Q: The target is a DUF1652 domain-containing protein from Pseudomonas: MISTLELRHIIESAFLPLSCTCRVNPDGYLSVQIFDQPSGRVDLFVTGISTTELVSSSAICSLVSELRAELQAGRDNLHIKKPISMAS

The starting design is a 78-residue minibinder: SNSEVTGVIVAAYILIELMGAGPEPDDQDLAALEAFLEKLRELYEEGSPEEQKDLQEAIDGVEEVYEEVRAKVEAQKN

Computed backbone of the complex, before any changes:
């Protein structure tokens, strides 16, 4: 069983050496902010990620993969905010 | 901490899967793996014997993926 604290460590560690701050609010939604420390620019900021299905390494791997894809898209253009969901 | 060690180990297995099956890697992927290995080794040195056992397995797996990615990146430069 993956705890909230463990989930935060997983996500934050997956984006090293970039600075990643991951928070879970009381309602069980996750936010992820990734920024480049030398420049101070926010490279990605996503909110509203449901944690109810983030109970396996496979589900978390899919989330990390999608966040990496969004990070690349943000570098190509403007920052894009959208909810992260496995089905939608 | 115990939660940090568990989280980093799970992250290691996620990175192994993503990097081993992913698209064409680049120097940023290598830098990420190097930074992650440094974190794993840091935790290993401060870990309990039980944590060190699990951390060593994670380190071995990430090192194997690192060498595969390094070879792919070098091949792209040829």
């Amino acid at each position: 069983m993956i705890s909230t604290l463990e989930l935060r460590h997983i996500i934050e560690s997956a984006f090293l050496p970039l600075s990643c701050t991951c928070r879970v609010n009381p309602d069980g939604y996750l936010s992820v902010q990734i920024f480049d420390q030398p420049s101070g620019r926010v490279d990605l900021f996503v909110t509203g990620i449901s944690t109810t299905e983030l109970v396996s390494s496979s589900a978390i791997c899919s989330l990390v993969s999608e966040l990496r894809a969004e990070l690349q898209a943000g570098r190509d253009n403007l920052h894009i905010k959208k909810p992260i969901s496995m089905a939608s | 901490s115990n939660s940090e060690v568990t989280g980093v180990i799970v992250a290691a297995y996620i990175l192994i899967e993503l990097m081993g099956a992913g698209p064409e890697p680049d120097d940023q992927d290598l830098a990420a793996l190097e930074a992650f290995l440094e974190k794993l080794r840091e935790l290993y040195e401060e870990g309990s014997p039980e944590e060190q056992k699990d951390l060593q397995e994670a380190i071995d797996g990430v090192e194997e993926v690192y060498e595969e990615v390094r070879a792919k990146v070098e091949a792209q430069k040829n």

Where do they meet?

A: Binder helix 1 lies against a helical surface formed by target Leu5, Glu6, His9 and Ile10, together with Ile60, Cys61 and Val64. Binder helix 2 covers target Ser13, Leu16 and Pro17, and its Asp29 forms a salt bridge with target Arg68. Every structure and binding outcome discussed here is computed rather than measured.

Q: Taking the best design so far as the baseline, what does V10I do?

A: Binder Val10, in helix 1, rests against target Ile10. The variant outperforms the start in silico and becomes the baseline. Isoleucine keeps that contact and reaches target Ile2, so its extra carbon probably fills out a hydrophobic patch. Binder Leu18 also gains contact with target Ser65, and binder Met19 with target Arg68.

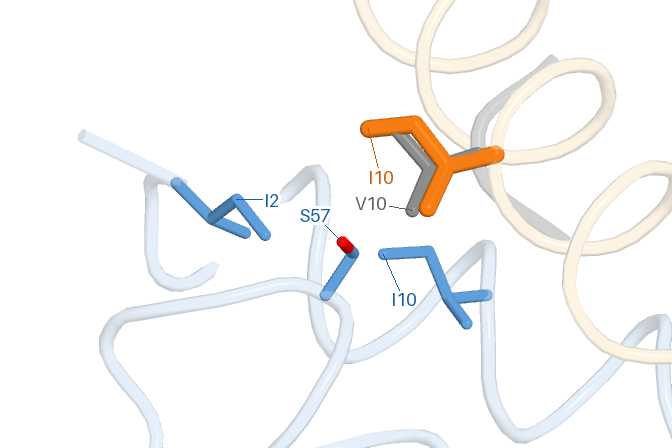
V10I is shown near target Ile2, Ile10 and Ser57, with the old side chain gray, the new one orange and target residues blue. Only one of the repeated predictions is pictured each time, with dashes for its possible hydrogen bonds; the text counts only contacts that most of the models share.

Q: What about Q28K with L43Y?

A: In binder helix 2, Gln28 hydrogen-bonds to target Arg75, while Leu43 has no lasting target contact. The pair is computed to be strongly unfavorable. No reliable binding arrangement emerges. Lysine may be repelled by the arginine, or tyrosine may disturb the binder's fold, but their effects can't be separated.

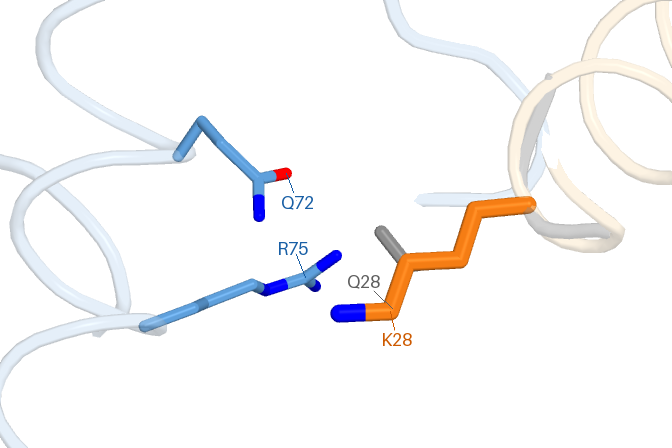
Q28K is overlaid on the baseline pose near target Gln72 and Arg75.

Q: And E17L?

A: Binder Glu17, in helix 1, only grazes target Cys61. The mutation is predicted to destabilize the complex greatly. The binder can no longer be placed with confidence, which so faint a contact doesn't explain.

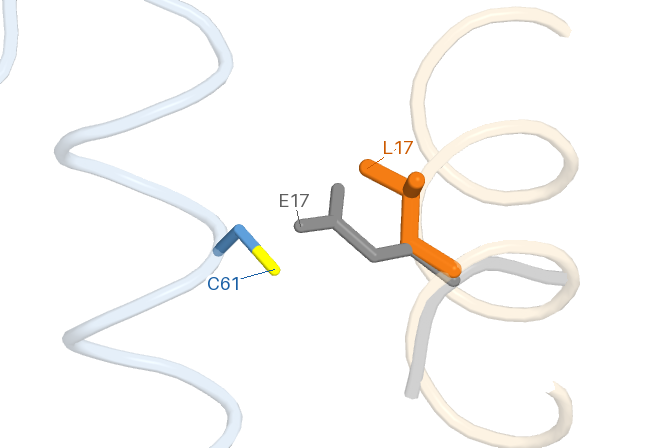
E17L is overlaid on the baseline pose beside target Cys61.

Q: How does T6K with E17I fare?

A: Binder Thr6, in helix 1, lies against target Glu6, and binder Glu17 has its light contact with target Cys61. This variant underperforms badly in silico. The new lysine forms a salt bridge with target Glu6 and the isoleucine still brushes target Cys61, but binder Met19 loses target Arg68. Both variants lacking binder Glu17 do poorly, which suggests that a hydrophobic replacement is costly there, though T6K could contribute.

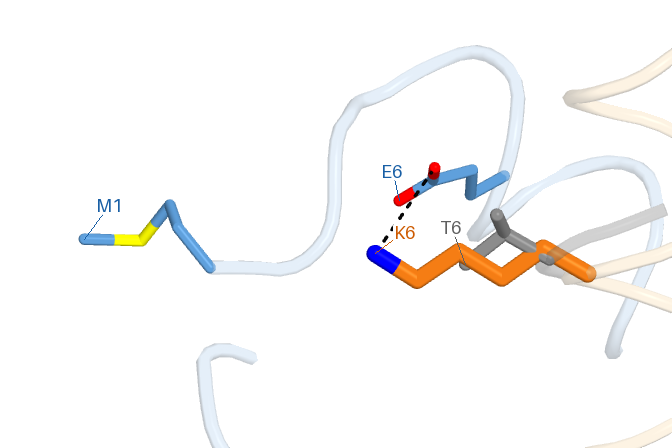
T6K is shown with target Met1 and Glu6.

Q: What happens with G7F?

A: Binder Gly7, in helix 1, sits just within reach of target Glu6, His9 and Ile10. Phenylalanine here is computed to be highly unfavorable. The complex has no dependable predicted structure, probably because the helices approach too closely to admit a ring.

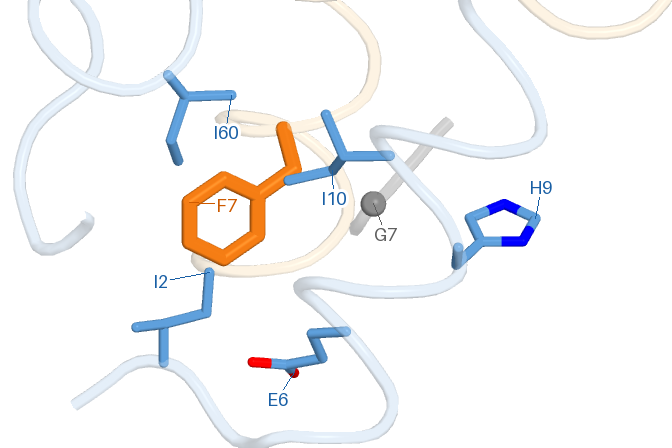
G7F is shown among target Ile2, Glu6, His9, Ile10 and Ile60.

Q: And A11W together with I14K?

A: In binder helix 1, Ala11 meets target Ile10, and Ile14 nestles against target Ile60, Cys61 and Val64. In silico, the variant underperforms by a wide margin. Its position on the target becomes uncertain. Tryptophan may be too bulky, and lysine would bring a charge into a hydrophobic patch, so either could be responsible.

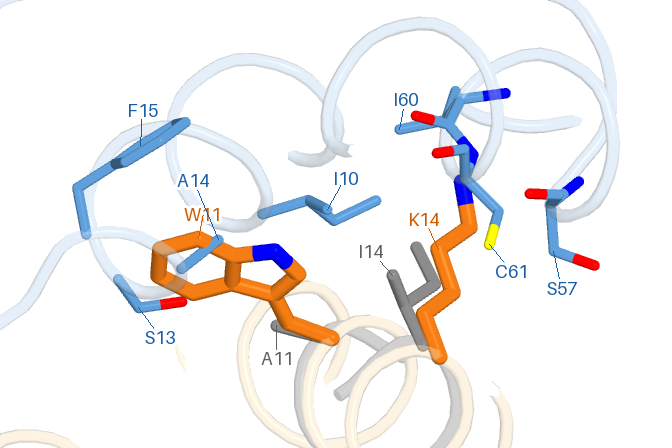
A11W and I14K are overlaid on the baseline pose near target Ile10, Ser13, Ala14, Ile60 and Cys61.

Q: What does E4S do?

A: Binder Glu4, early in helix 1, lies along target His9. Serine is predicted to destabilize the complex severely. No convincing placement remains, perhaps because serine is too short to cover the histidine and lacks glutamate's charge.

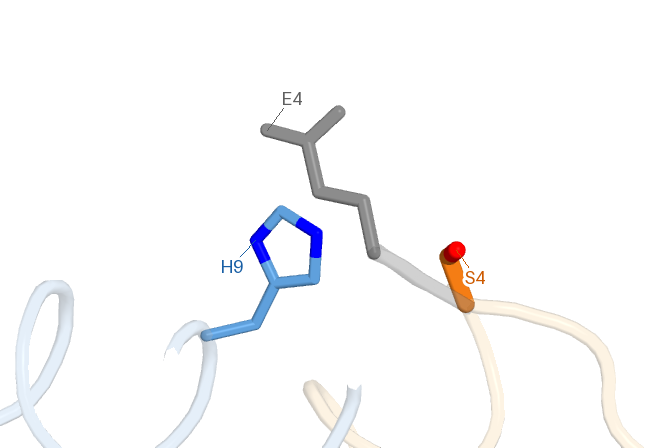
E4S is overlaid on the baseline pose beside target His9.

Q: What about S1L?

A: Binder Ser1, in the N-terminal loop, makes no persistent target contact. The mutation is computed to be unfavorable. Leucine finds no partner either, while binder Met19 loses target Arg68 and binder Lys39 loses target Leu16. The local contacts don't explain these distant changes.

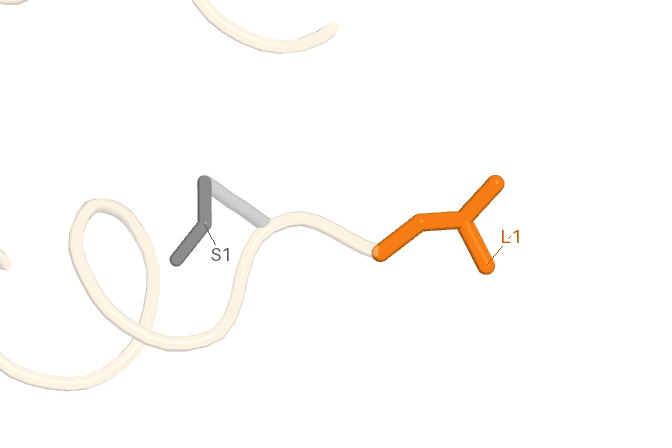
S1L is shown with the old binder overlaid on the new pose and no target residue close enough to draw.

Q: And S3P?

A: Binder Ser3, at the start of helix 1, touches target Leu5. Proline is predicted to stabilize the complex, and S3P joins V10I in the baseline. The partner is still target Leu5. A nonpolar ring may suit leucine better, and proline is often comfortable in a helix's first turn.

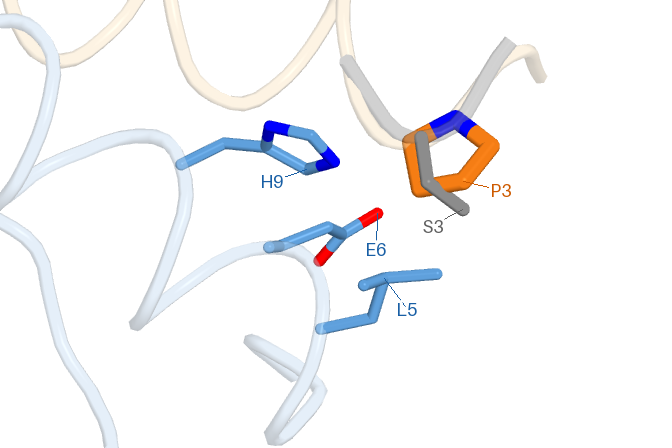
S3P is shown with target Leu5, Glu6 and His9.

Q: How does L15Y compare?

A: Binder Leu15, in helix 1, lightly brushes target Ala14 and Arg68. The variant underperforms the baseline in silico. This is despite tyrosine resting on target Ala14 and hydrogen-bonding to the backbone of target Ser13 and Ala14. Those bonds may not repay the cost of fitting a larger ring and stripping water from its hydroxyl.

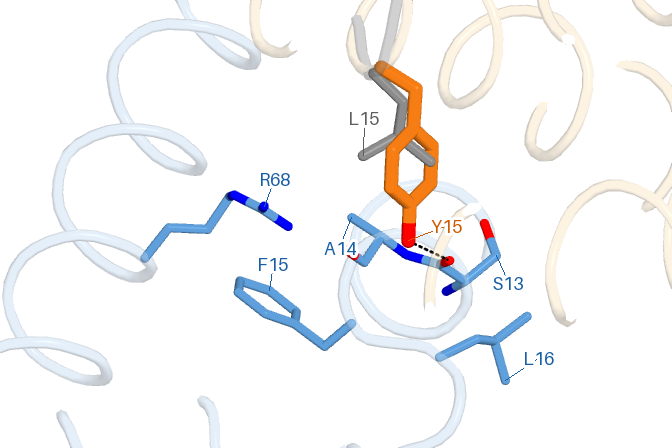
L15Y is shown with target Ser13, Ala14, Phe15, Leu16 and Arg68.

Q: What about I14L?

A: Binder Ile14 sits on the patch of target Ile60, Cys61 and Val64. The swap is computed to be very unfavorable. Leucine retains target Ile60 and Cys61 but misses Val64. Since the two side chains match in size and are both hydrophobic, the position of the branch probably matters.

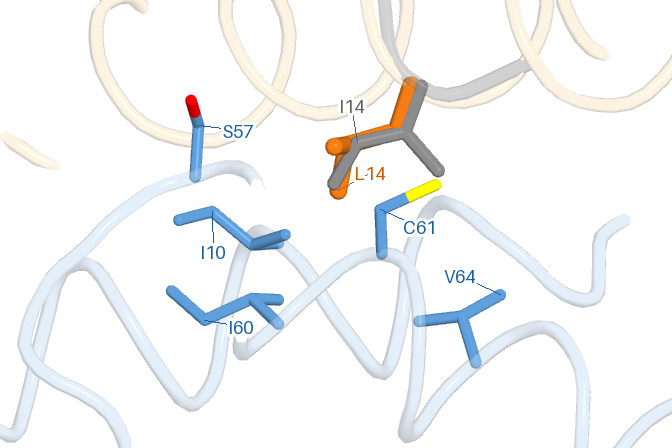
I14L is shown with target Ile10, Ser57, Ile60, Cys61 and Val64.

Q: And L15P?

A: Binder Leu15 has only its glancing contacts with target Ala14 and Arg68. Proline here is predicted to destabilize the complex sharply. There is no trustworthy bound arrangement. This far into a helix, proline removes a backbone hydrogen bond and probably distorts the binding face.

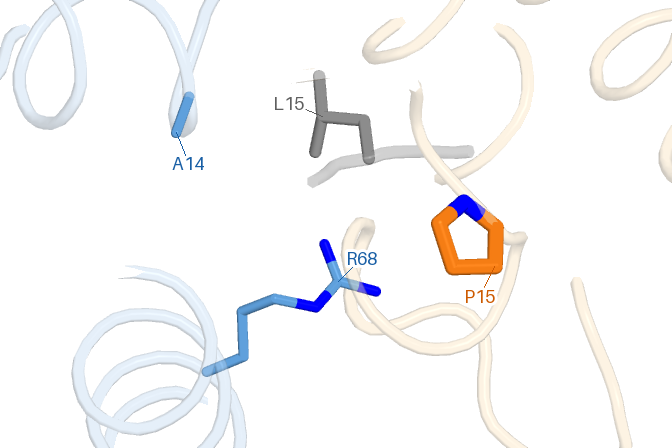
L15P is overlaid on the baseline pose near target Ala14 and Arg68.

Q: What do G22L and F36M do together?

A: Binder Gly22, in a loop, has no regular target partner, and binder Phe36, in helix 2, leans on target Ser13. The pair is computed to be favorable, and both enter the baseline. Leucine just reaches target Arg68, and methionine keeps target Ser13. Binder Ala11 gains target Ser13 and Ala14, while binder Ala31 gains target Pro17. Flexible methionine may let the helices settle closer, but neither mutation can be credited alone.

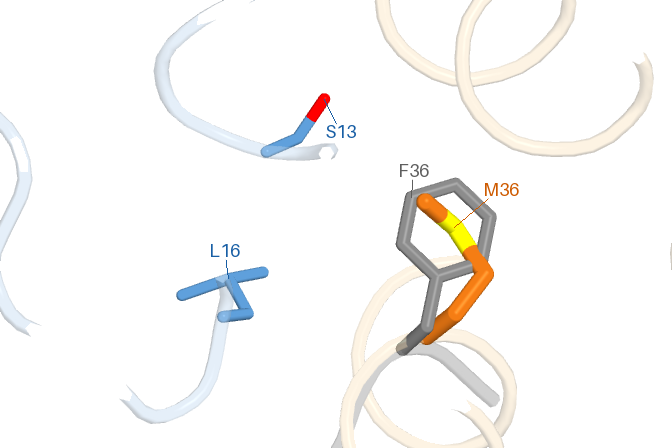
F36M is shown with target Ser13 and Leu16.

Q: How about A35V?

A: Binder Ala35, in helix 2, fits against the target loop at Leu16 and Pro17. The variant underperforms heavily in silico. Valine keeps both partners, but binder Ala31, Lys39 and Met19 lose target Pro17, Leu16 and Arg68, respectively. The added bulk probably props the surfaces apart.

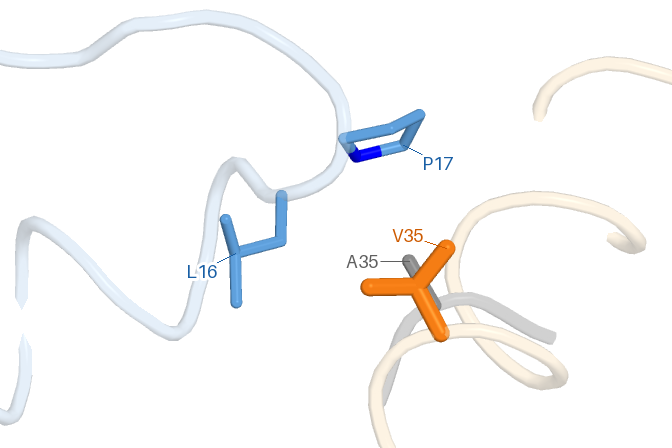
A35V is shown with target Leu16 and Pro17.

Q: And D26H?

A: Binder Asp26, in a loop, skims target Gln72. The mutation is computed to be roughly neutral, and the baseline stays as it is. Histidine has no consistent target contact, binder Gln28 loses its hydrogen bond to target Arg75, and binder Ala31 leaves target Pro17. Those contacts may therefore contribute little.

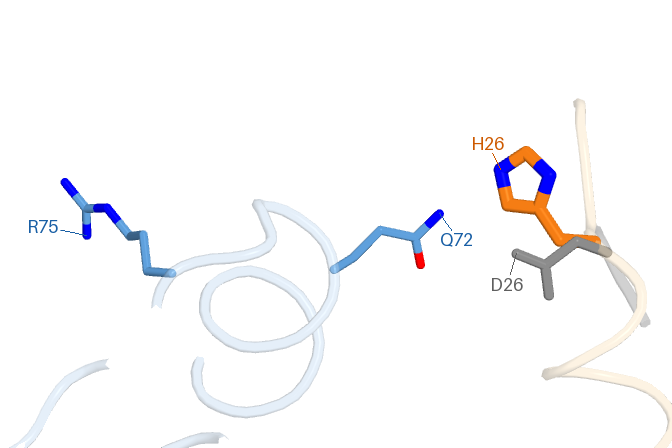
D26H is shown with target Gln72 and Arg75.

Q: What happens with L18Q?

A: Binder Leu18, in helix 1, covers target Cys61, Val64 and Ser65. Glutamine is predicted to destabilize the complex. It hydrogen-bonds to target Ser65 and Arg68 and lies against that arginine, which loses binder Met19 and its salt bridge with binder Asp29. Binder Ala11 also loses target Ala14, though binder Pro3 gains target Glu6. The new bonds apparently don't make up for the lost hydrophobic cover and charge pairing.

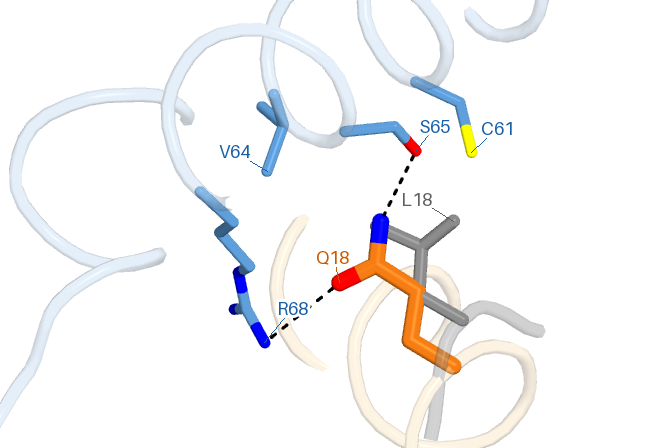
L18Q is shown with target Cys61, Val64, Ser65 and Arg68.

Q: What about E4Q with I14L?

A: Binder Glu4 contacts target His9, and binder Ile14 contacts target Ile60, Cys61 and Val64. The combination greatly underperforms in silico. Glutamine keeps target His9, but leucine again misses target Val64. Binder Ala11 loses target Ala14, and binder Met19 loses target Arg68. I14L alone is very unfavorable on an earlier baseline and could account for this, leaving the effect of E4Q unknown.

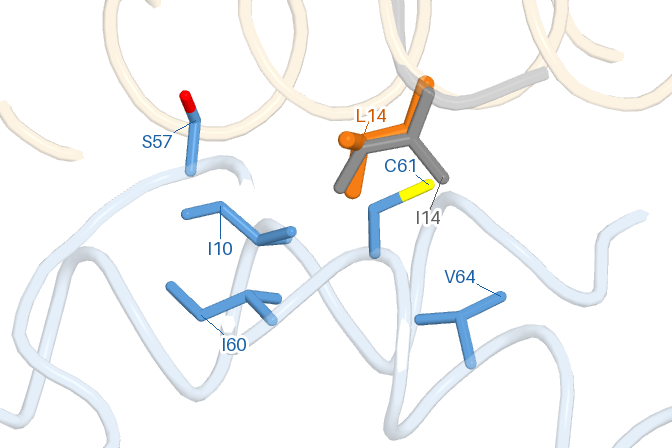
I14L in the double variant is shown with target Ile10, Ser57, Ile60, Cys61 and Val64.

Q: Which design comes out best overall?

A: The one carrying S3P, V10I, G22L and F36M far outperforms the start in silico, and its interface is predicted with confidence. Its sequence is: SNPEVTGVIIAAYILIELMGALPEPDDQDLAALEAMLEKLRELYEEGSPEEQKDLQEAIDGVEEVYEEVRAKVEAQKN

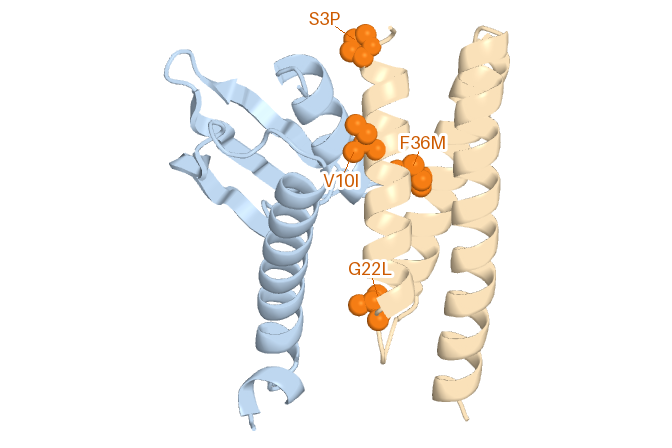
The final complex is shown with the target pale blue, the binder pale orange and the side chains that differ from the start as orange spheres.

Q: So what does this target want from a binder?

A: The predictions favor a closely fitted hydrophobic face on binder helix 1. That means isoleucine at position 10 for target Ile2 and Ile10, isoleucine at 14 for target Ile60, Cys61 and Val64, and leucine at 18 for target Cys61, Val64 and Ser65. Small residues seem to suit the close approaches at binder Gly7, Ala35 and possibly Ala11.

Around that core, they favor binder Pro3 against target Leu5, binder Glu4 against target His9, and binder Leu22 and Met36 as a pair. They also favor keeping binder Glu17, for reasons its contacts don't reveal. The best design meets target Arg68 with both Met19 and a salt bridge from Asp29.

The predictions argue against bulk at binder positions 7 and 35, leucine at 14, and proline deep in helix 1. They also disfavor tyrosine at 15 and glutamine at 18, even though both add hydrogen bonds to the target.